Student: An exposed phenylalanine, with an arginine beside it, marks this site on the core-binding domain of phage lambda integrase.

The target is: VTLHSWLDRYEKILASRGIKQKTLINYMSKIKAIRRGLPDAPLEDITTKEIAAMLNGYIDEGKAASAKLIRSTLSDAFREAI

The starting minibinder is: SDMEELARIGEEIKNAGSEREARRLFRRHSRVVRRIKRRNGGSLSLEASAANLEAELLFAAKVIKSKSENQ

Predicted starting complex, target first:
């Protein structure tokens, strides 16, 4: 399974939950950022270095809060599979 | 070093032959992350945070594979 294909499935799972629309929109925004920042590669091929580079990009722009939310969203998406 | 230990456990998760083995290794990885976090006043460096995400990703890959084989 690839990263973006798993994110597609995760988006459907989120949409099927009874969460508030604002919360869903915020999650979708962070998922969009992840698609821009990480390749559509098999999950096992994505490296610590690639993840760090994406997060560093936001931190270097002074967007540490966004980096924290993106990290949180990624973690939630992977824990959904678990 | 702590980062080398995280990398070693991460590689073991990637190479795990079963969801059960991956879960055991992920729990061990998580204990190391908690130790690092405690040592650093409740926070993780960017590198440690990325390593933690990779471990979650590698474990998730094993769980997803296991579910597809058992469906």
């Amino acid at each position: 399974v690839t990263l973006h294909s798993w994110l597609d499935r995760y988006e459907k799972i989120l949409a099927s939950r009874g969460i508030k629309q604002k919360t869903l929109i915020n999650y979708m925004s962070k998922i969009k950022a992840i698609r821009r920042g990480l390749p559509d590669a098999p999950l096992e091929d994505i490296t610590t270095k690639e993840i760090a580079a994406m997060l560093n990009g936001y931190i270097d722009e002074g967007k540490a809060a966004s980096a924290k939310l993106i990290r949180s969203t990624l973690s939630d998406a992977f824990r959904e599979a678990i | 070093s702590d980062m080398e230990e995280l990398a070693r456990i991460g590689e073991e998760i990637k190479n795990a032959g079963s969801e059960r083995e991956a879960r055991r290794l992920f729990r061990r990885h998580s204990r190391v992350v908690r130790r690092i976090k405690r040592r650093n006043g409740g926070s993780l460096s960017l590198e440690a945070s990325a390593a933690n995400l990779e471990a979650e990703l590698l474990f998730a890959a094993k769980v997803i594979k296991s579910k597809s084989e058992n469906q």

How do they meet?

Tutor: The binder lays its third helix across a largely helical surface of hydrophobic and polar residues. Every structure and binding outcome here is predicted, and none is measured.

Student: Is the binder with glutamate 56 to glutamine better, worse or the same?

Tutor: Worse, by prediction, so the start remains the reference, our best design so far. Binder Glu56 hydrogen-bonds to target Ser75 and forms a salt bridge with Arg79. Glutamine keeps the hydrogen bond but loses the arginine, suggesting that the negative charge matters.

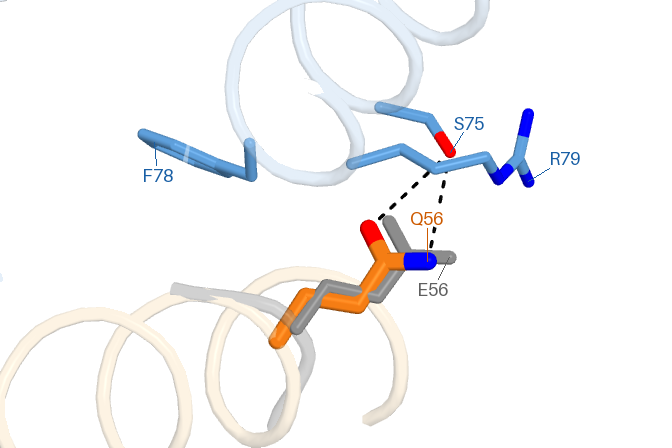
Glutamate 56 to glutamine, with the old side chain gray, the new one orange, and target Ser75, Phe78 and Arg79 blue. Here and below, any dashes link polar atoms that lie close in one sampled model; the text follows the consensus of the predictions, so the two can differ.

Student: With lysine 67 to methionine, does the binder hold on any differently?

Tutor: Yes, its predicted hold weakens. Lysine donates a hydrogen bond to the backbone of target Ala81. Methionine's side chain cannot, and finds no lasting contact, which may explain the loss.

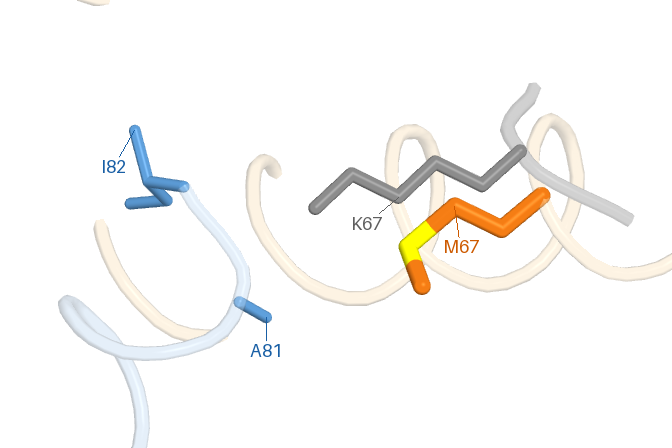
Lysine 67 to methionine, with target Ala81 and Ile82.

Student: What happens to binding with alanine 50 to glutamine?

Tutor: Predicted binding stays about level. Alanine rests against target Ile51 and Ala52, while glutamine keeps only Ala52. Neighbouring contacts rearrange, apparently accommodating the longer side chain.

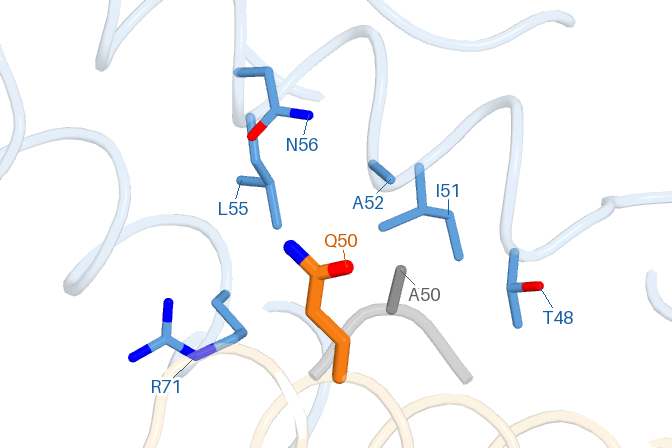
Alanine 50 to glutamine, with target residues including Thr48, Ile51 and Ala52.

Student: Is glutamate 56 to lysine affinity-enhancing, affinity-reducing or neutral?

Tutor: Strongly affinity-reducing, as computed. The binder cannot be placed reliably, so the new contacts are unknown. A positive charge replacing the salt-bridge partner of target Arg79 plausibly causes repulsion.

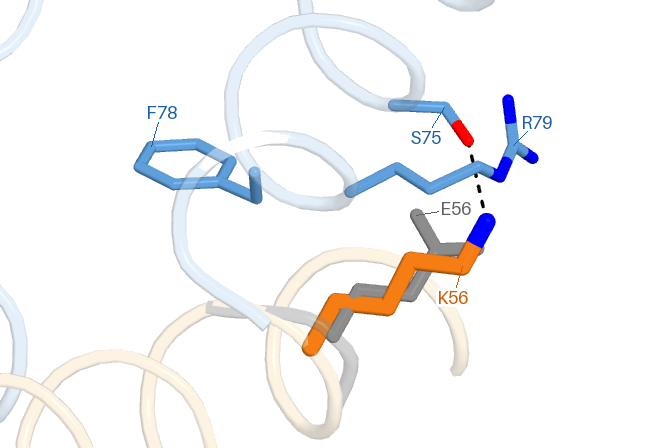
Glutamate 56 to lysine, with target Ser75, Phe78 and Arg79.

Student: Imagine changing only leucine 57 to isoleucine. How does affinity compare?

Tutor: Predicted affinity is much higher, and this becomes the reference. Leucine touches target Leu43, Ile46 and Phe78, while isoleucine retains Leu43 and Phe78. Branching nearer the backbone may fit this hydrophobic patch better, though the contacts alone don't explain the gain.

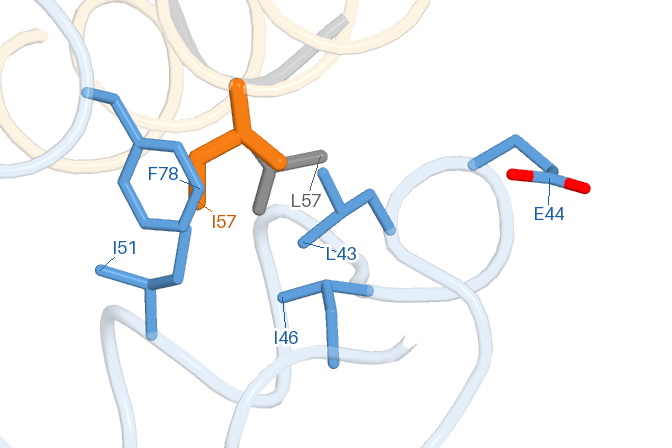
Leucine 57 to isoleucine, with target Leu43, Ile46 and Phe78.

Student: Where does isoleucine 57 to aspartate stand against that reference?

Tutor: Far behind in predicted binding. Aspartate still meets target Leu43 and Phe78, but burying a charge against these oily side chains is probably costly.

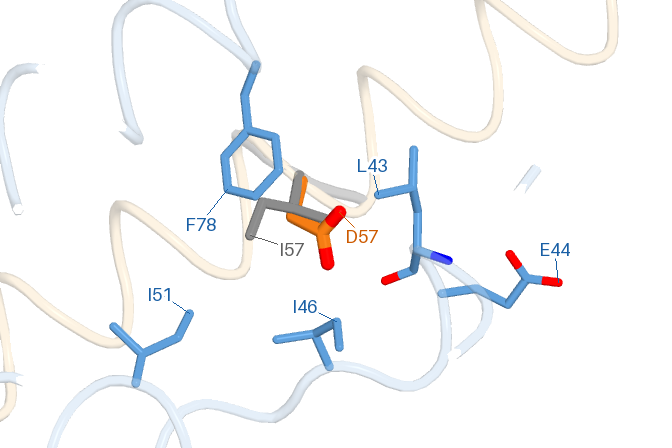
Isoleucine 57 to aspartate, with target Leu43, Ile46 and Phe78.

Student: Is leucine 46 to tyrosine better, worse or the same?

Tutor: Far worse, by prediction. Leucine lies against target Ala52, Leu55 and Asn56. Tyrosine keeps these, hydrogen-bonds to their backbone and reaches Ile59. The added contacts don't explain the loss; perhaps the ring is too bulky to sit comfortably.

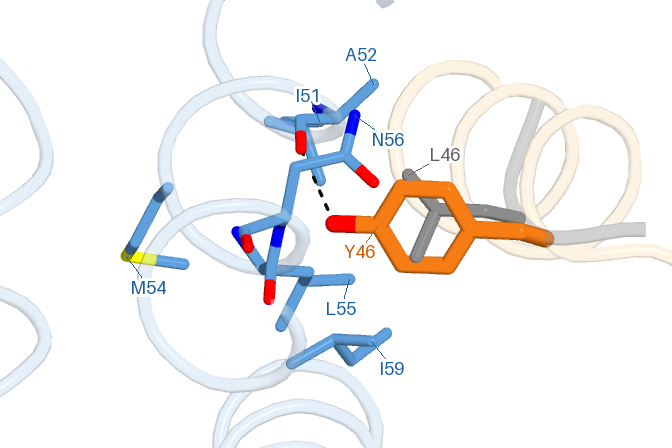
Leucine 46 to tyrosine, with target Ala52, Leu55, Asn56 and Ile59.

Student: Does leucine 46 to valine change the binder's hold?

Tutor: Yes, it is expected to hold better, and Val46 joins Ile57 in the reference. Valine touches the same target residues, Ala52, Leu55 and Asn56. Together with the tyrosine trial, that suggests this surface suits a compact side chain.

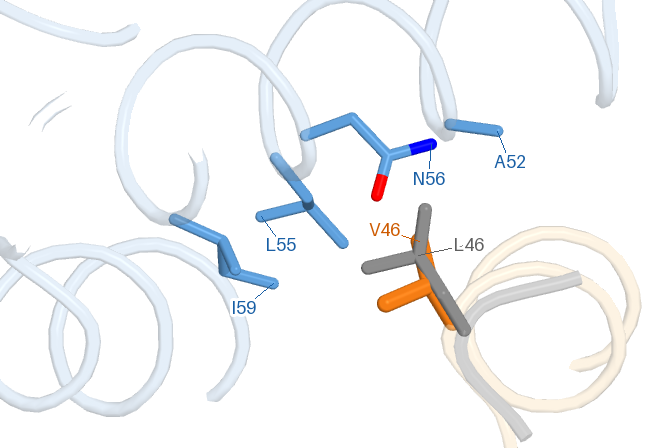
Leucine 46 to valine, with target Ala52, Leu55, Asn56 and Ile59.

Student: Suppose I introduce leucine 53 to methionine. What happens?

Tutor: Predicted binding decreases. Leucine nestles among target Ile51, Arg71, Leu74 and Ser75. Methionine loses Ser75, and binder Glu56 sits less snugly against target Arg79. Despite new hydrogen bonds elsewhere, the flexible, unbranched chain may fill this space less well.

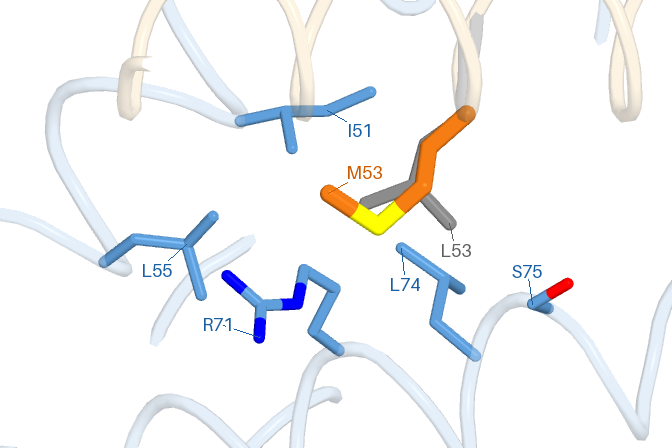
Leucine 53 to methionine, with target Ile51, Arg71, Leu74 and Ser75.

Student: How would you categorise glutamate 54 to histidine?

Tutor: Roughly affinity-neutral, as modelled. Both side chains touch target Thr47 and Thr48 and hydrogen-bond to the latter. Histidine trades a backbone hydrogen bond at target Thr48 for one at Ile46, apparently an even exchange.

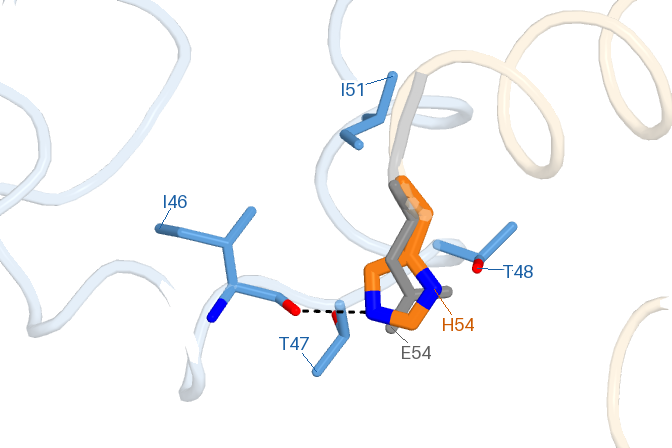
Glutamate 54 to histidine, with target Ile46, Thr47 and Thr48.

Student: If the only edit is phenylalanine 59 to leucine, how does affinity compare?

Tutor: Predicted affinity is comparable. Either side chain leans on target Ile82, so this hydrophobic contact seems not to need a ring.

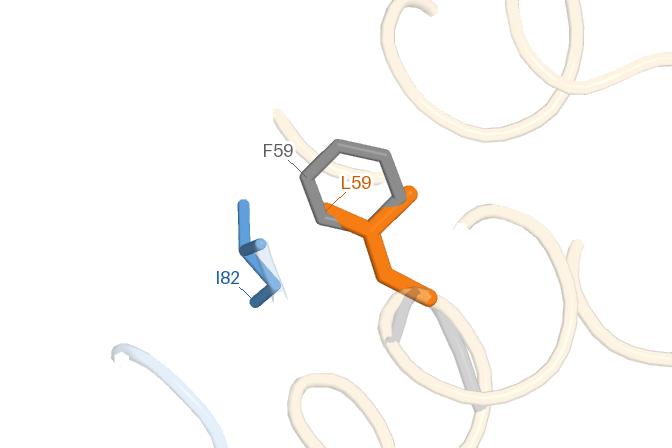
Phenylalanine 59 to leucine, with target Ile82.

Student: Where does leucine 58 to arginine stand?

Tutor: About level with the reference in predicted binding. Leucine rests against target Glu44, which arginine only grazes despite its opposite charge. Elsewhere, binder Lys14 gains a salt bridge to target Asp45 while binder Glu56 loses some packing, changes that may offset each other.

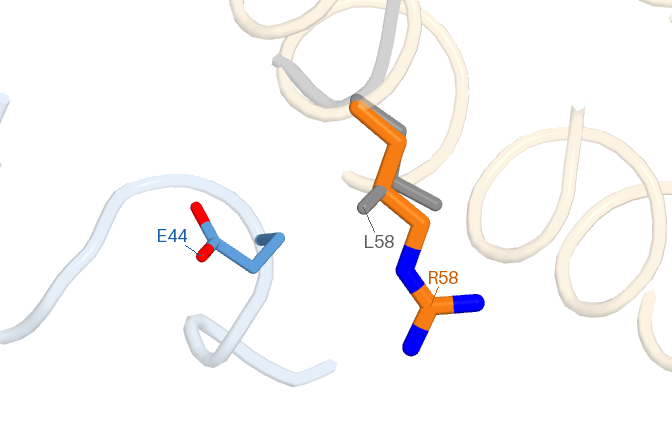
Leucine 58 to arginine, with target Glu44.

Student: Is glutamate 54 to arginine better, worse or the same?

Tutor: Slightly better, by prediction, so Arg54 enters the reference. It stays against target Thr47 and Thr48, exchanging hydrogen bonding with Thr48 for the backbone of Ile46. Histidine reaches that backbone too without benefit, so this bond alone doesn't explain the edge. Positive charge near target Glu44 and Asp45 might help.

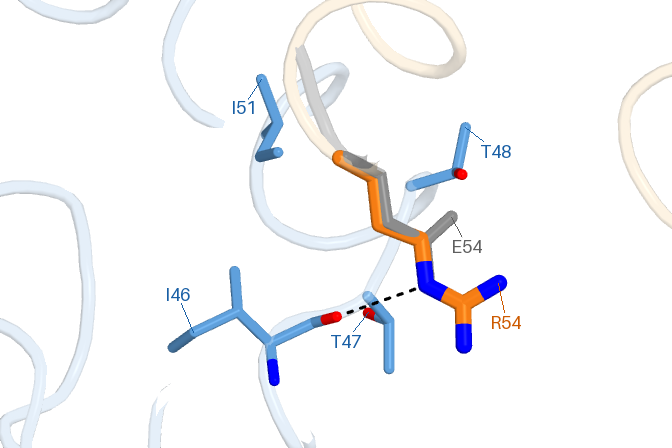
Glutamate 54 to arginine, with target Ile46, Thr47 and Thr48.

Student: On this reference, does phenylalanine 59 to leucine alter the hold?

Tutor: Not really; the predicted hold is much the same, and Phe59 stays. Leucine again keeps the contact with target Ile82, and binder Arg23 gains a hydrogen bond to that residue's backbone without evident benefit.

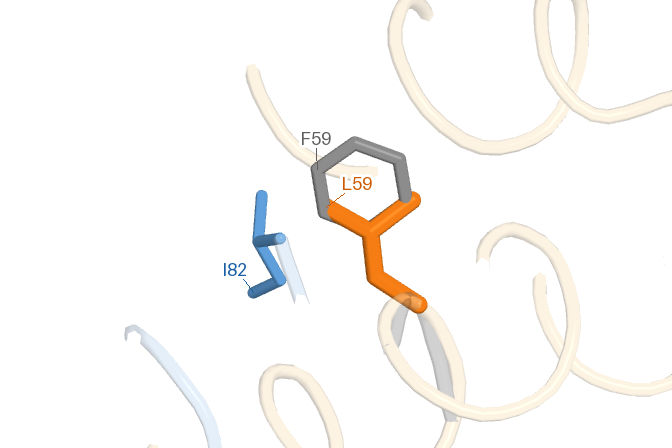
Phenylalanine 59 to leucine in the Arg54 binder, with target Ile82.

Student: Which design comes out best overall?

Tutor: The one carrying leucine 57 to isoleucine, leucine 46 to valine and glutamate 54 to arginine. It is predicted to bind far better than the start, with a confidently modelled interface.

Its sequence is: SDMEELARIGEEIKNAGSEREARRLFRRHSRVVRRIKRRNGGSLSVEASAANLRAEILFAAKVIKSKSENQ

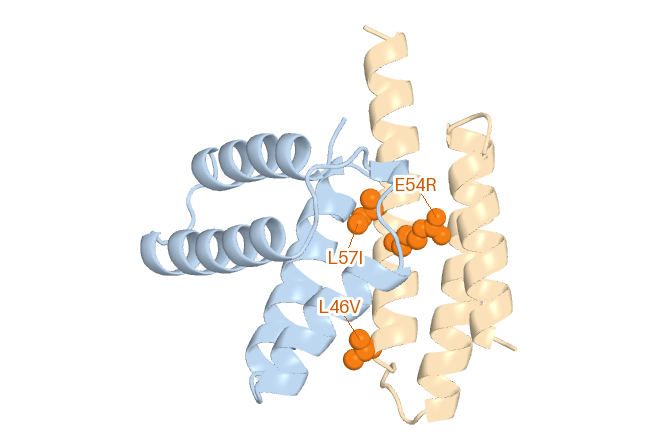
The final complex, with the target pale blue, the binder pale orange, and side chains that differ from the start as orange spheres.

Student: So what does this target want from a binder?

Tutor: The predictions favor a helix with closely fitted hydrophobic side chains: binder Ile57 against target Leu43 and Phe78, binder Leu53 against target Ile51 and Leu74, and a compact binder Val46 against target Ala52 and Leu55. They also favor a negative charge at binder position 56, facing target Arg79, and mildly prefer arginine at 54. Lysine fares better than methionine at 67, although its hydrogen bond comes and goes and is absent from the final model. Positions 50, 58 and 59 tolerate the replacements tried.

On the binder, the predictions argue most strongly against aspartate at 57, tyrosine at 46 and lysine at 56, and also against glutamine at 56 or methionine at 53. Matching shape and charge appears to matter more than adding contacts.